# Reading a Nanobody Interface on YdeE, One Mutant at a Time

Target, the putative transcriptional regulator YdeE (possibly one domain of it): MTIQQHSGFYVVGVAARTDNTAERNGKGKIGEIWHRLLRDNLAAKIPNKLGIDLIAVYTDYEKDHSGQYTYLLGLPVSSIHNVPAKFVAKHIPGGRYAVVTSNRGPVTKVVPETWQRIWSMSVAELGGTRSFRADYEVYDQRSADPEKAQIEVYVGLR

Binder, the starting nanobody design: QVQLVESGGGSVQAGGSLRLSCAASGVDGVILKMGWFRQAPGKQREFVAAISMIFNPLYYADSVKGRFTITRDNAKNTMYLQMDSLKPEDTAVYYCNALVMGYNGTSVKYWGQGTQVTVSS

Co-folded model of the target and the binder:
Amino acid sequence: MTIQQHSGFYVVGVAARTDNTAERNGKGKIGEIWHRLLRDNLAAKIPNKLGIDLIAVYTDYEKDHSGQYTYLLGLPVSSIHNVPAKFVAKHIPGGRYAVVTSNRGPVTKVVPETWQRIWSMSVAELGGTRSFRADYEVYDQRSADPEKAQIEVYVGLR
Amino acid sequence: QVQLVESGGGSVQAGGSLRLSCAASGVDGVILKMGWFRQAPGKQREFVAAISMIFNPLYYADSVKGRFTITRDNAKNTMYLQMDSLKPEDTAVYYCNALVMGYNGTSVKYWGQGTQVTVSS
Repeated sequence: MTIQQHSGFYVVGVAARTDNTAERNGKGKIGEIWHRLLRDNLAAKIPNKLGIDLIAVYTDYEKDHSGQYTYLLGLPVSSIHNVPAKFVAKHIPGGRYAVVTSNRGPVTKVVPETWQRIWSMSVAELGGTRSFRADYEVYDQRSADPEKAQIEVYVGLR
Repeated sequence: QVQLVESGGGSVQAGGSLRLSCAASGVDGVILKMGWFRQAPGKQREFVAAISMIFNPLYYADSVKGRFTITRDNAKNTMYLQMDSLKPEDTAVYYCNALVMGYNGTSVKYWGQGTQVTVSS
């Protein structure tokens, strides 16, 4: 686990409002968001792309991880101008982030396991107090095989 | 419920070609990866080829690279394996599989029943 500081940027993609109770109970939105992006090849239609890595964004928190939030899956972009109406843009604020790397394994297991580790960390272990402005997951080539995936989670700090 | 049905198997002479198909039906979720495995009599099932729906990379076993080509038709949830320059050692039952993430976020691997490929010298 490391601390990084970076400037802000935008992610454009498809989004839904959800919460962790709904996701655990089979009433979630995250699977549908992945289905929409992958089946319809929507990533190819996102304008102003900075790269091909997928970014999953958790933002617009009602309060903390126990409340509602917006989940967006998309790509980092250089500009949000002329974005088609089917897409949503979300801002990742500049600042400090705790970077937590997942274990290597099935993506549907290692991602939830990584969040459980994050939730169990003290402020000292995480390296700061969570801001709950935006958190994100980076899906690069290490995630291309969903049976042997590794991802990095960026947790926003105050 | 997810079902995978292979087709296109048969008998050919060495040097010949076959095209296998794997049609997925009843998918209540998203297919993350599809692949082909084969099993010759008395041997363990071995990997042949796969395609991931994440970034669309292709994977091939060394023994088939350059001779076999995996493709897909997302509109039909169907994957194909073009097998060229077939050799007697390619004789096996060919199975397709699919890794499906359900809308509840869990994933399950499904297998087809297999199709026989026989290559005579």

Residues are numbered sequentially along each chain as shown. The complexes are modelled, and every effect on binding is judged in silico by a model rather than measured, so whether any of these designs really binds is unknown.

The site on YdeE combines a helical face, including the target's I30, G31, E32, W34, H35 and L38, with a neighboring stretch that runs from Y139 to E147. The target's I52, D53 and L54 lie alongside, as does T108. The surface is therefore mixed: greasy and aromatic on the helix, acidic around D145 and E147.

The nanobody meets it with all three CDRs. In CDR1, V30 rests on the target's H35 and L38, L32 covers P146, and K33 forms salt bridges with D145 and E147. In CDR2, the S52 side chain hydrogen-bonds to the backbone of A144, I54 lies against A144 and P146, and F55 spreads over D53, L54, Y139, D140 and A144. In CDR3, L99 and M101 add hydrophobic contacts, Y103 lies on G31 and E32, S107 hydrogen-bonds to T108, and K109 pairs with E147.

Each mutant below is built on the working design, meaning the best one so far, and replaces it only if the model ranks it better. Before reading each outcome, try to guess it from the chemistry.

## 1. S52N/P57L/G105E

S52N/P57L/G105E, when placed in the working design, is predicted to shift binding to the target strongly in the unfavorable direction. The starting design stays. Before the change, the S52 side chain holds the backbone of the target's A144, P57 only grazes A144, and G105 sits at the edge of T108. The model finds no reliable placement for the mutant, so its new contacts cannot be read. One possible factor is the negative charge of E105, which arrives close to an acidic residue of the target, E23. With three mutations together, none can be singled out.

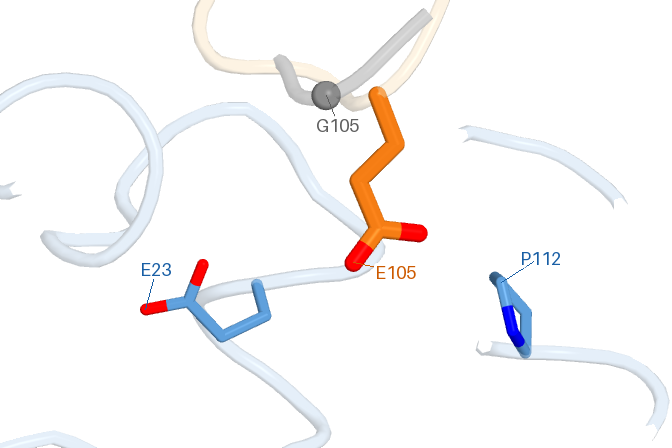
G105E in CDR3, laid onto the earlier design's pose near the target's E23 and P112, with the old side chain in gray, the new one in orange and target residues in blue. Throughout, dashed lines are the polar contacts of just the one model drawn; the discussion ignores those that don't recur across predictions.

## 2. S52L/I54W

Swapped into the working design, the S52L/I54W change is predicted to impair binding to the target severely, and it is not kept. Both residues are in CDR2 and both face A144: S52 through its hydrogen bond to the backbone there, I54 through hydrophobic contact that also reaches P146. Leucine cannot make a side-chain hydrogen bond, and tryptophan is much bulkier than isoleucine. Either could plausibly hurt, but the mutant has no dependable modelled position, and the pair leaves the two effects tangled.

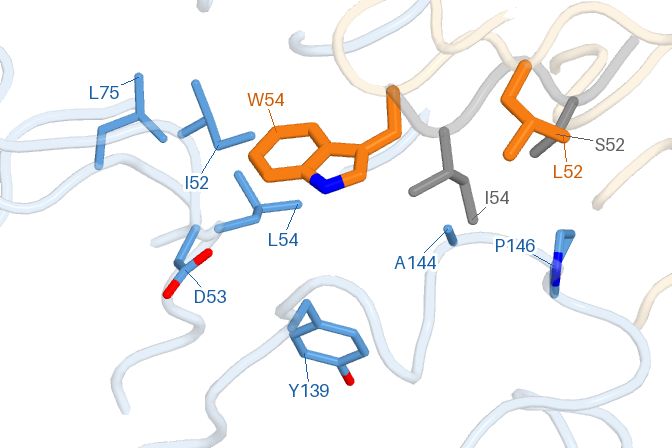
S52L and I54W in CDR2, near the target's A144, P146, L54 and Y139.

## 3. I54F/S107P

With I54F/S107P introduced, the predicted affinity of the binder for the target falls steeply, so the working design is unchanged. I54 starts out against the target's A144 and P146. S107, in CDR3, both hydrogen-bonds to T108 and touches it. Proline has no hydroxyl, so the S107 side chain's polar options disappear, which may contribute to the loss. I54F is a milder swap of one hydrophobic residue for a larger one, but again the model offers no trustworthy pose from which to divide the blame.

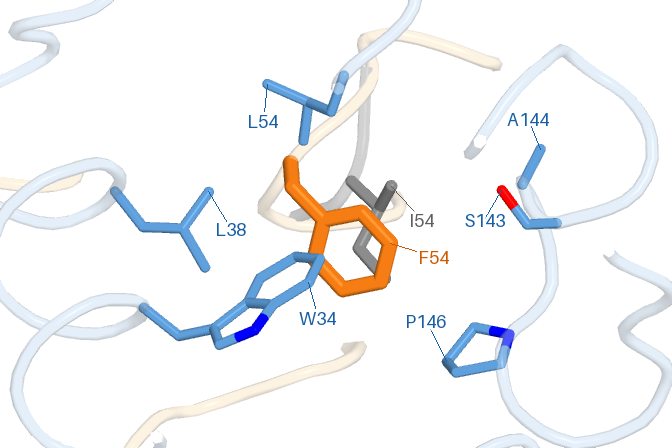
I54F in CDR2, near the target's W34, L38, A144 and P146.

## 4. L32M/Y59H/K109N

Per the model, L32M/Y59H/K109N probably impairs recognition of the target, and by a large margin. The mutant is set aside. L32 covers P146 from CDR1, Y59 lightly touches A144 and D145 from CDR2, and K109 forms a salt bridge with E147 from CDR3. Asparagine is neutral, so K109N removes a positive charge that faces an acidic residue, a likely cost. The mutant's own contacts remain unresolved, and the three mutations cannot be separated here.

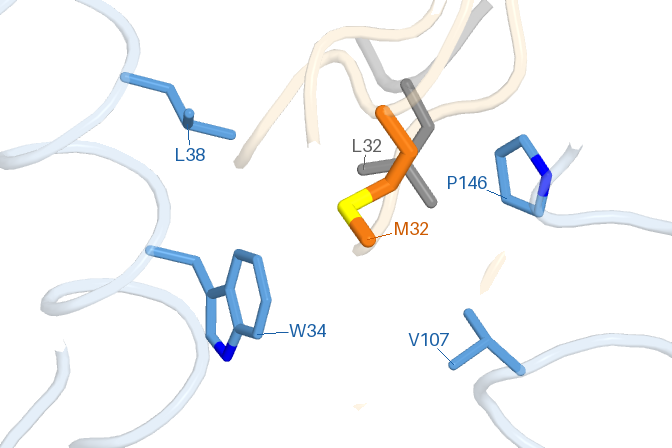
L32M in CDR1, near the target's P146, W34 and L38.

## 5. Y59H

Y59H likely makes the binder, relative to the working design, a much looser binder in the model's view, so the design again stands. This time the mutation is alone, which shows that Y59H by itself is enough for a large predicted loss. That is surprising, because Y59 makes only light contact with the target's A144 and D145. Histidine is smaller and more polar than tyrosine, which may suit this spot poorly, but with no settled pose for the mutant, the contacts do not explain the size of the effect.

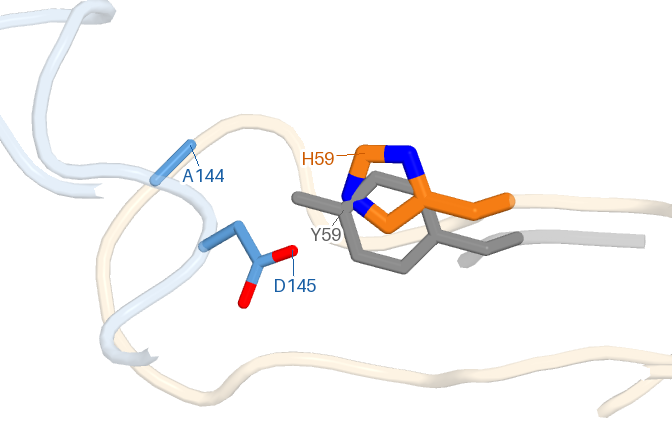
Y59H in CDR2, near the target's A144 and D145.

## 6. G105L

G105L, when placed in the working design, is predicted to shift binding to the target strongly in the favorable direction. It becomes the new working design. Glycine has no side chain, and G105 does little more than brush T108. L105 instead lies against the target's I30, on the helical face. Elsewhere, Y103 gains a hydrogen bond to H35. A hydrophobic side chain meeting a hydrophobic residue is the likely source of the gain, and because this mutation is alone, the credit belongs to it.

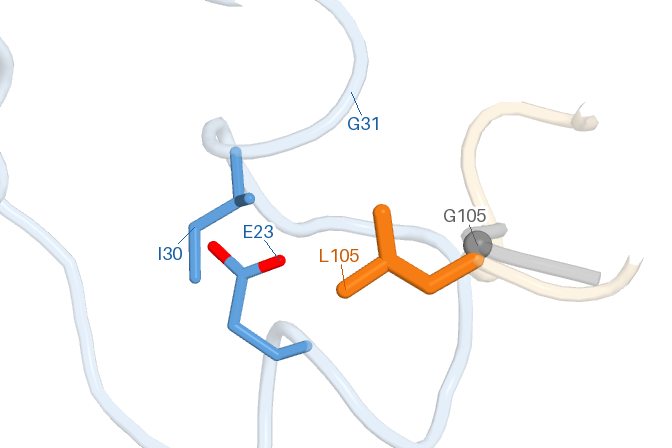
G105L in CDR3, near the target's I30, E23 and G31.

## 7. G29V

Swapped into the working design, the G29V change is predicted to impair binding to the target, a plain loss, and it is not carried forward. G29, in CDR1, sits near the target's H35 with little contact. In the mutant, the backbone of V29 hydrogen-bonds to H35, while Y103 loses its own hydrogen bond to that same residue. One bond replaces another, so the contacts alone do not account for the drop. Valine is bulkier than glycine and restricts the backbone more, which may strain the loop.

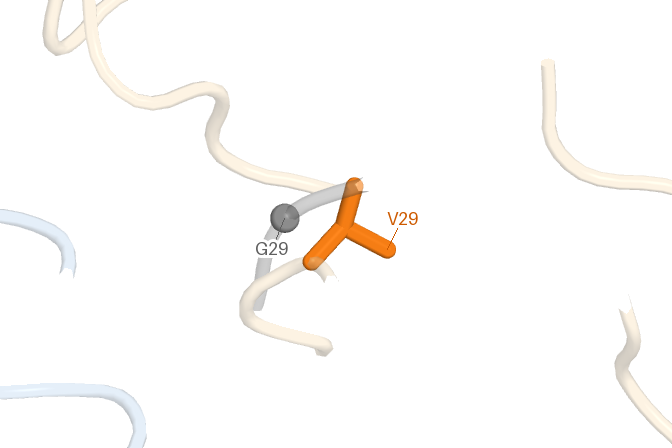
G29V in CDR1, where no target residue is close enough to be drawn.

## 8. Y103F

With Y103F introduced, the predicted affinity of the binder for the target holds about steady, so the working design keeps Y103. The aromatic ring stays on the target's G31 and E32, while the hydrogen bond to H35 disappears along with the hydroxyl. F55 picks up contact with Q141. The likely reading is that the ring matters more here than the hydroxyl, since losing the bond costs little in the model.

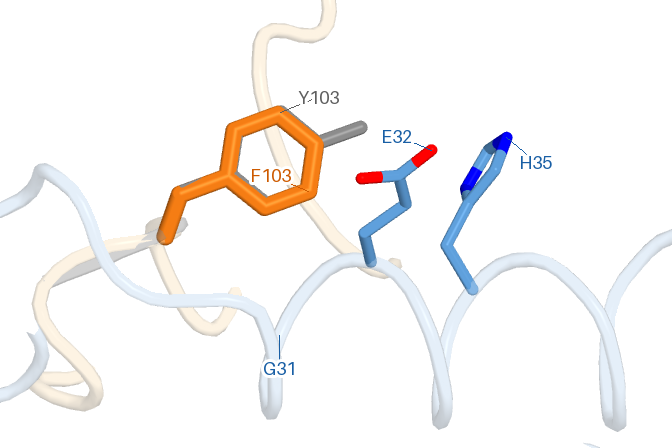
Y103F in CDR3, near the target's G31, E32 and H35.

## 9. Y59K

Per the model, Y59K probably impairs recognition of the target, clearly though not drastically. The working design remains as it was. On paper the mutation looks attractive: Y59 only skims A144 and D145, and K59 forms a salt bridge with D145. V30 also gains contact with L38, while F55 trades L54 for I52. Yet the prediction is worse. A charged side chain must give up water to form its salt bridge, and that cost may cancel the benefit.

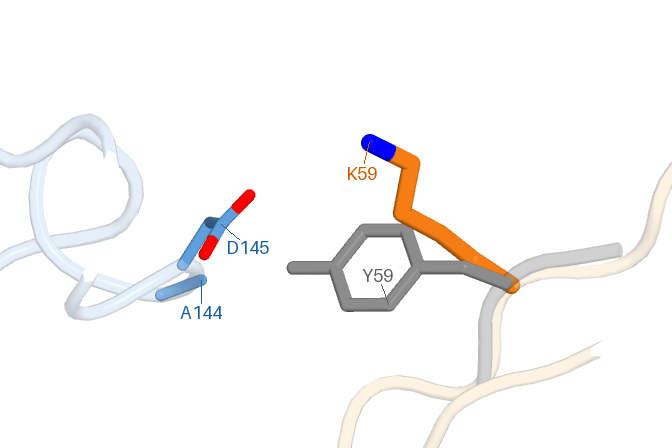
Y59K in CDR2, near the target's A144 and D145.

## 10. F55L/Y59F

F55L/Y59F likely makes the binder, relative to the working design, a tighter binder according to the model, by a plain margin. Both mutations are carried forward. The contacts at position 55 shrink: F55 covers D53, L54, Y139, D140 and A144, whereas L55 keeps only D140. At position 59, the light touch of tyrosine becomes firmer contact between F59 and D145. Removing the hydroxyl makes the ring less polar, which may help it settle against the target. Still, the two arrive together, so neither can claim the gain.

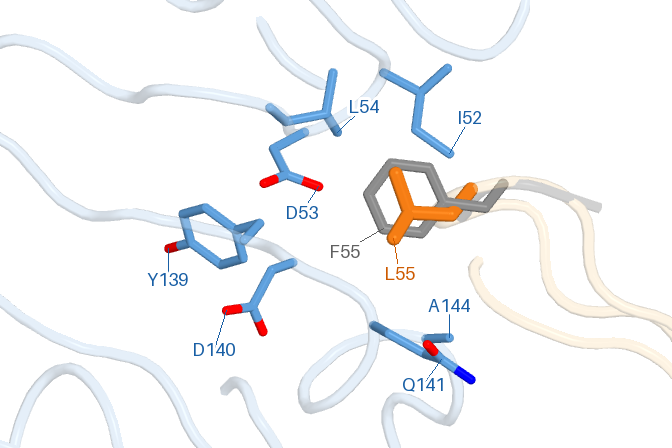
F55L in CDR2, near the target's D53, L54, Y139, D140 and A144.

## 11. P57T/Y103F/V108E

P57T/Y103F/V108E, when placed in the working design, is predicted to shift binding to the target favorably, again by a plain margin, and it becomes the working design. T57 stays against A144, as P57 was. F103 keeps its place on G31 and E32 but gives up the hydrogen bond to H35. Position 108 has no steady contact with the target before or after. F59 gains contact with A144, while K33 loses some with E147. Y103F alone is neutral in an earlier background, so the benefit may come from its partners or from the combination; the contacts do not decide.

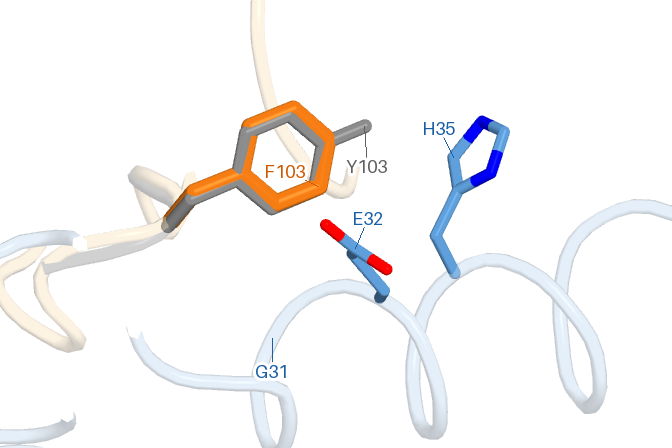
Y103F in CDR3, in the later background, near the target's G31, E32 and H35.

## 12. V30Y

Swapped into the working design, the V30Y change is predicted to impair binding to the target, a plain loss, and V30 is retained. V30, in CDR1, nestles against the target's W34 and H35. Y30 keeps H35 but exchanges W34 for G31, and F103 loses its contacts with G31 and E32. L55 gains L54. The larger tyrosine probably crowds the ground that F103 occupies, so a new aromatic contact comes at the expense of an existing one.

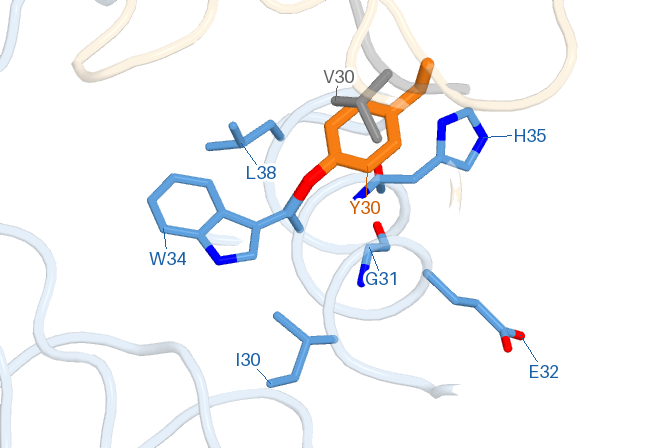
V30Y in CDR1, near the target's G31, W34, H35 and L38.

## 13. L32V/F59Y

With L32V/F59Y introduced, the predicted affinity of the binder for the target falls sharply, and the working design is left alone. V32 still rests on P146, although valine is shorter than leucine. At position 59, the ring gives up its packing against A144 and D145, and the Y59 side chain hydrogen-bonds to the backbone of D145 instead. L55 gains A144 and L99 gains E147. Trading nonpolar contact for a polar one may be part of the cost, but the pair does not show which mutation matters more.

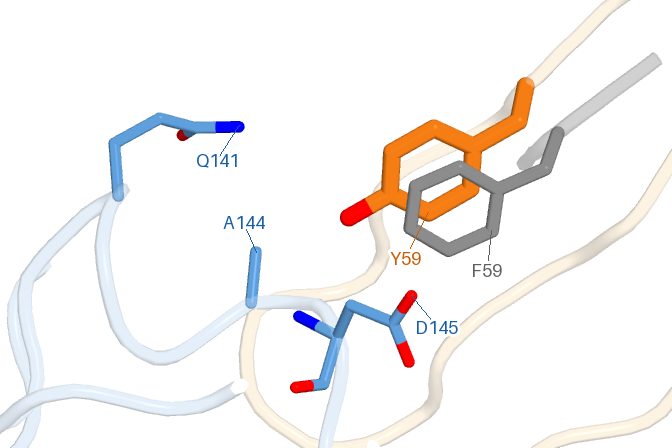
F59Y in CDR2, near the target's A144, D145 and Q141.

## 14. L55Y

Per the model, L55Y probably impairs recognition of the target, a plain loss, so L55 stays. The contacts seem to argue otherwise. L55 touches D53 and D140, while Y55 reaches I52, D53, D140, Q141 and A144, and its side chain hydrogen-bonds to D53 and to the backbone of Y139. The one visible loss is M53's contact with L38. The larger polar residue may disturb its neighbors, but the contacts do not truly explain the result. More contact is not always better.

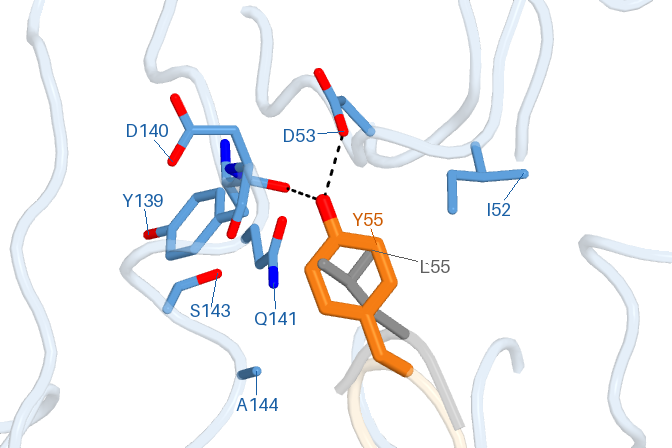
L55Y in CDR2, near the target's D53, Y139, D140, Q141 and A144.

## 15. S52Y

S52Y likely makes the binder, relative to the working design, a far looser binder as modelled, and S52 is kept. Serine's small side chain hydrogen-bonds to the backbone of A144. Y52 loses that bond and lies against A144 and D145 instead. T57 and F59 both lose A144, and M53 loses L38. I54, L55 and F103 pick up contacts with Y139, A144 and H35 respectively, without rescuing the prediction. The bulk of tyrosine probably displaces its CDR2 neighbors, and this mutation stands alone.

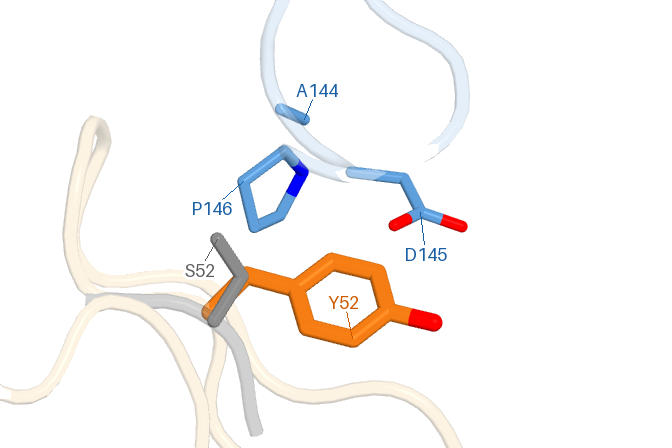
S52Y in CDR2, near the target's A144, D145 and P146.

## 16. T57K/F59Y/L105G

T57K/F59Y/L105G, when placed in the working design, is predicted to shift binding to the target strongly in the unfavorable direction, and it is discarded. K57 still lies against A144. Y59 slips to a faint touch on A144 and D145, where F59 had made firm contact. G105 loses the hydrophobic contact with I30 and merely borders T108. L55 gains A144. Losing nonpolar side-chain contact at I30 is a likely contributor, in line with the earlier G105L mutant, though the shares of the three mutations remain unknown.

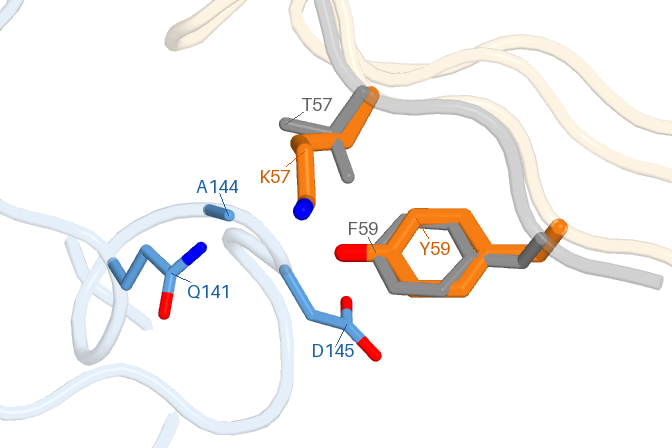
T57K and F59Y in CDR2, near the target's A144, D145 and Q141.

## 17. M53F/F103K/S107Y

Swapped into the working design, the M53F/F103K/S107Y change is predicted to impair binding to the target severely, and it is not adopted. M53 rests on L38, but F53 scarcely reaches it. F103 covers G31 and E32, whereas K103 has no steady contact with the target. Y107 loses the hydrogen bond to T108, though it lies against P106, T108 and E147. L55 gains A144. Replacing an aromatic ring with a flexible charged chain at 103 probably hurts, but the three mutations cannot be weighed separately.

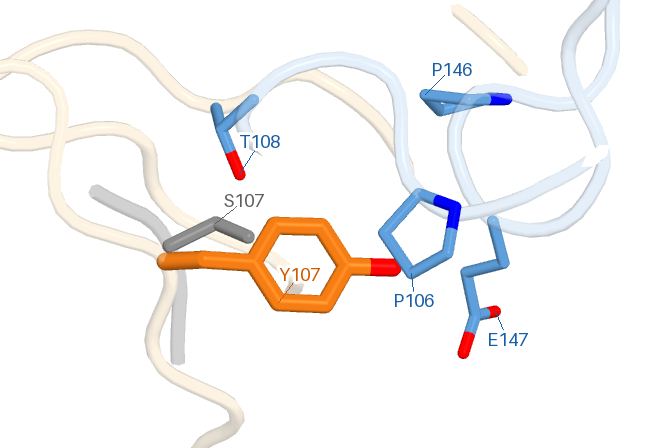
S107Y in CDR3, near the target's P106, T108, P146 and E147.

## The final design

The best design overall is the one reached with P57T/Y103F/V108E, which also carries G105L and F55L/Y59F. It is predicted to bind far better than the starting design, and the model is confident of its interface.

Final nanobody design: QVQLVESGGGSVQAGGSLRLSCAASGVDGVILKMGWFRQAPGKQREFVAAISMILNTLFYADSVKGRFTITRDNAKNTMYLQMDSLKPEDTAVYYCNALVMGFNLTSEKYWGQGTQVTVSS

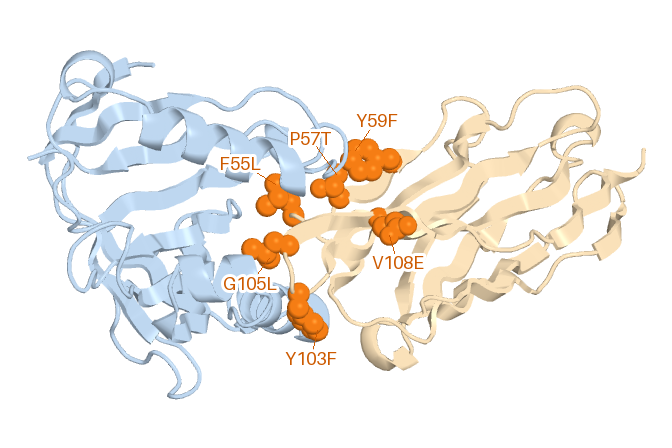
The whole final complex, with the target in pale blue, the binder in pale orange and the side chains that differ from the start as orange spheres.

## What this target wants from a binder

The predictions favor a nonpolar side chain at position 105, where leucine meets the target's I30; this is the clearest lesson, because G105L is tested alone. At 103 they favor an aromatic ring over G31 and E32, with tyrosine and phenylalanine about equal when compared directly. Lysine there appears only in a losing combination.

In CDR2, the predictions favor a small serine at 52, hydrogen-bonded to the backbone of A144. Tyrosine fails there alone, and asparagine and leucine fail in company. At 59, phenylalanine against A144 and D145 looks best, though it is only tested with partners; histidine and lysine each lose alone, even though lysine gains a salt bridge. At 55, leucine is favored over a larger tyrosine. Threonine at 57 belongs to a winning combination, so its own value is uncertain.

In CDR1, compact V30 suits W34 and H35 better than tyrosine does, and glycine at 29 is preferred to valine. L32 on P146, I54 on W34, M53 on L38 and S107 on T108 are all worth keeping, although their replacements are tested only in groups. K33 and K109 supply positive charge to the acidic D145 and E147. K33 is never varied and K109N is never isolated, so their importance is inferred from charge.

What to avoid, on these predictions, is bulk that pushes neighboring residues off the target, and polar or charged groups where a nonpolar side chain already fits. A new hydrogen bond or salt bridge is no guarantee of a better binder.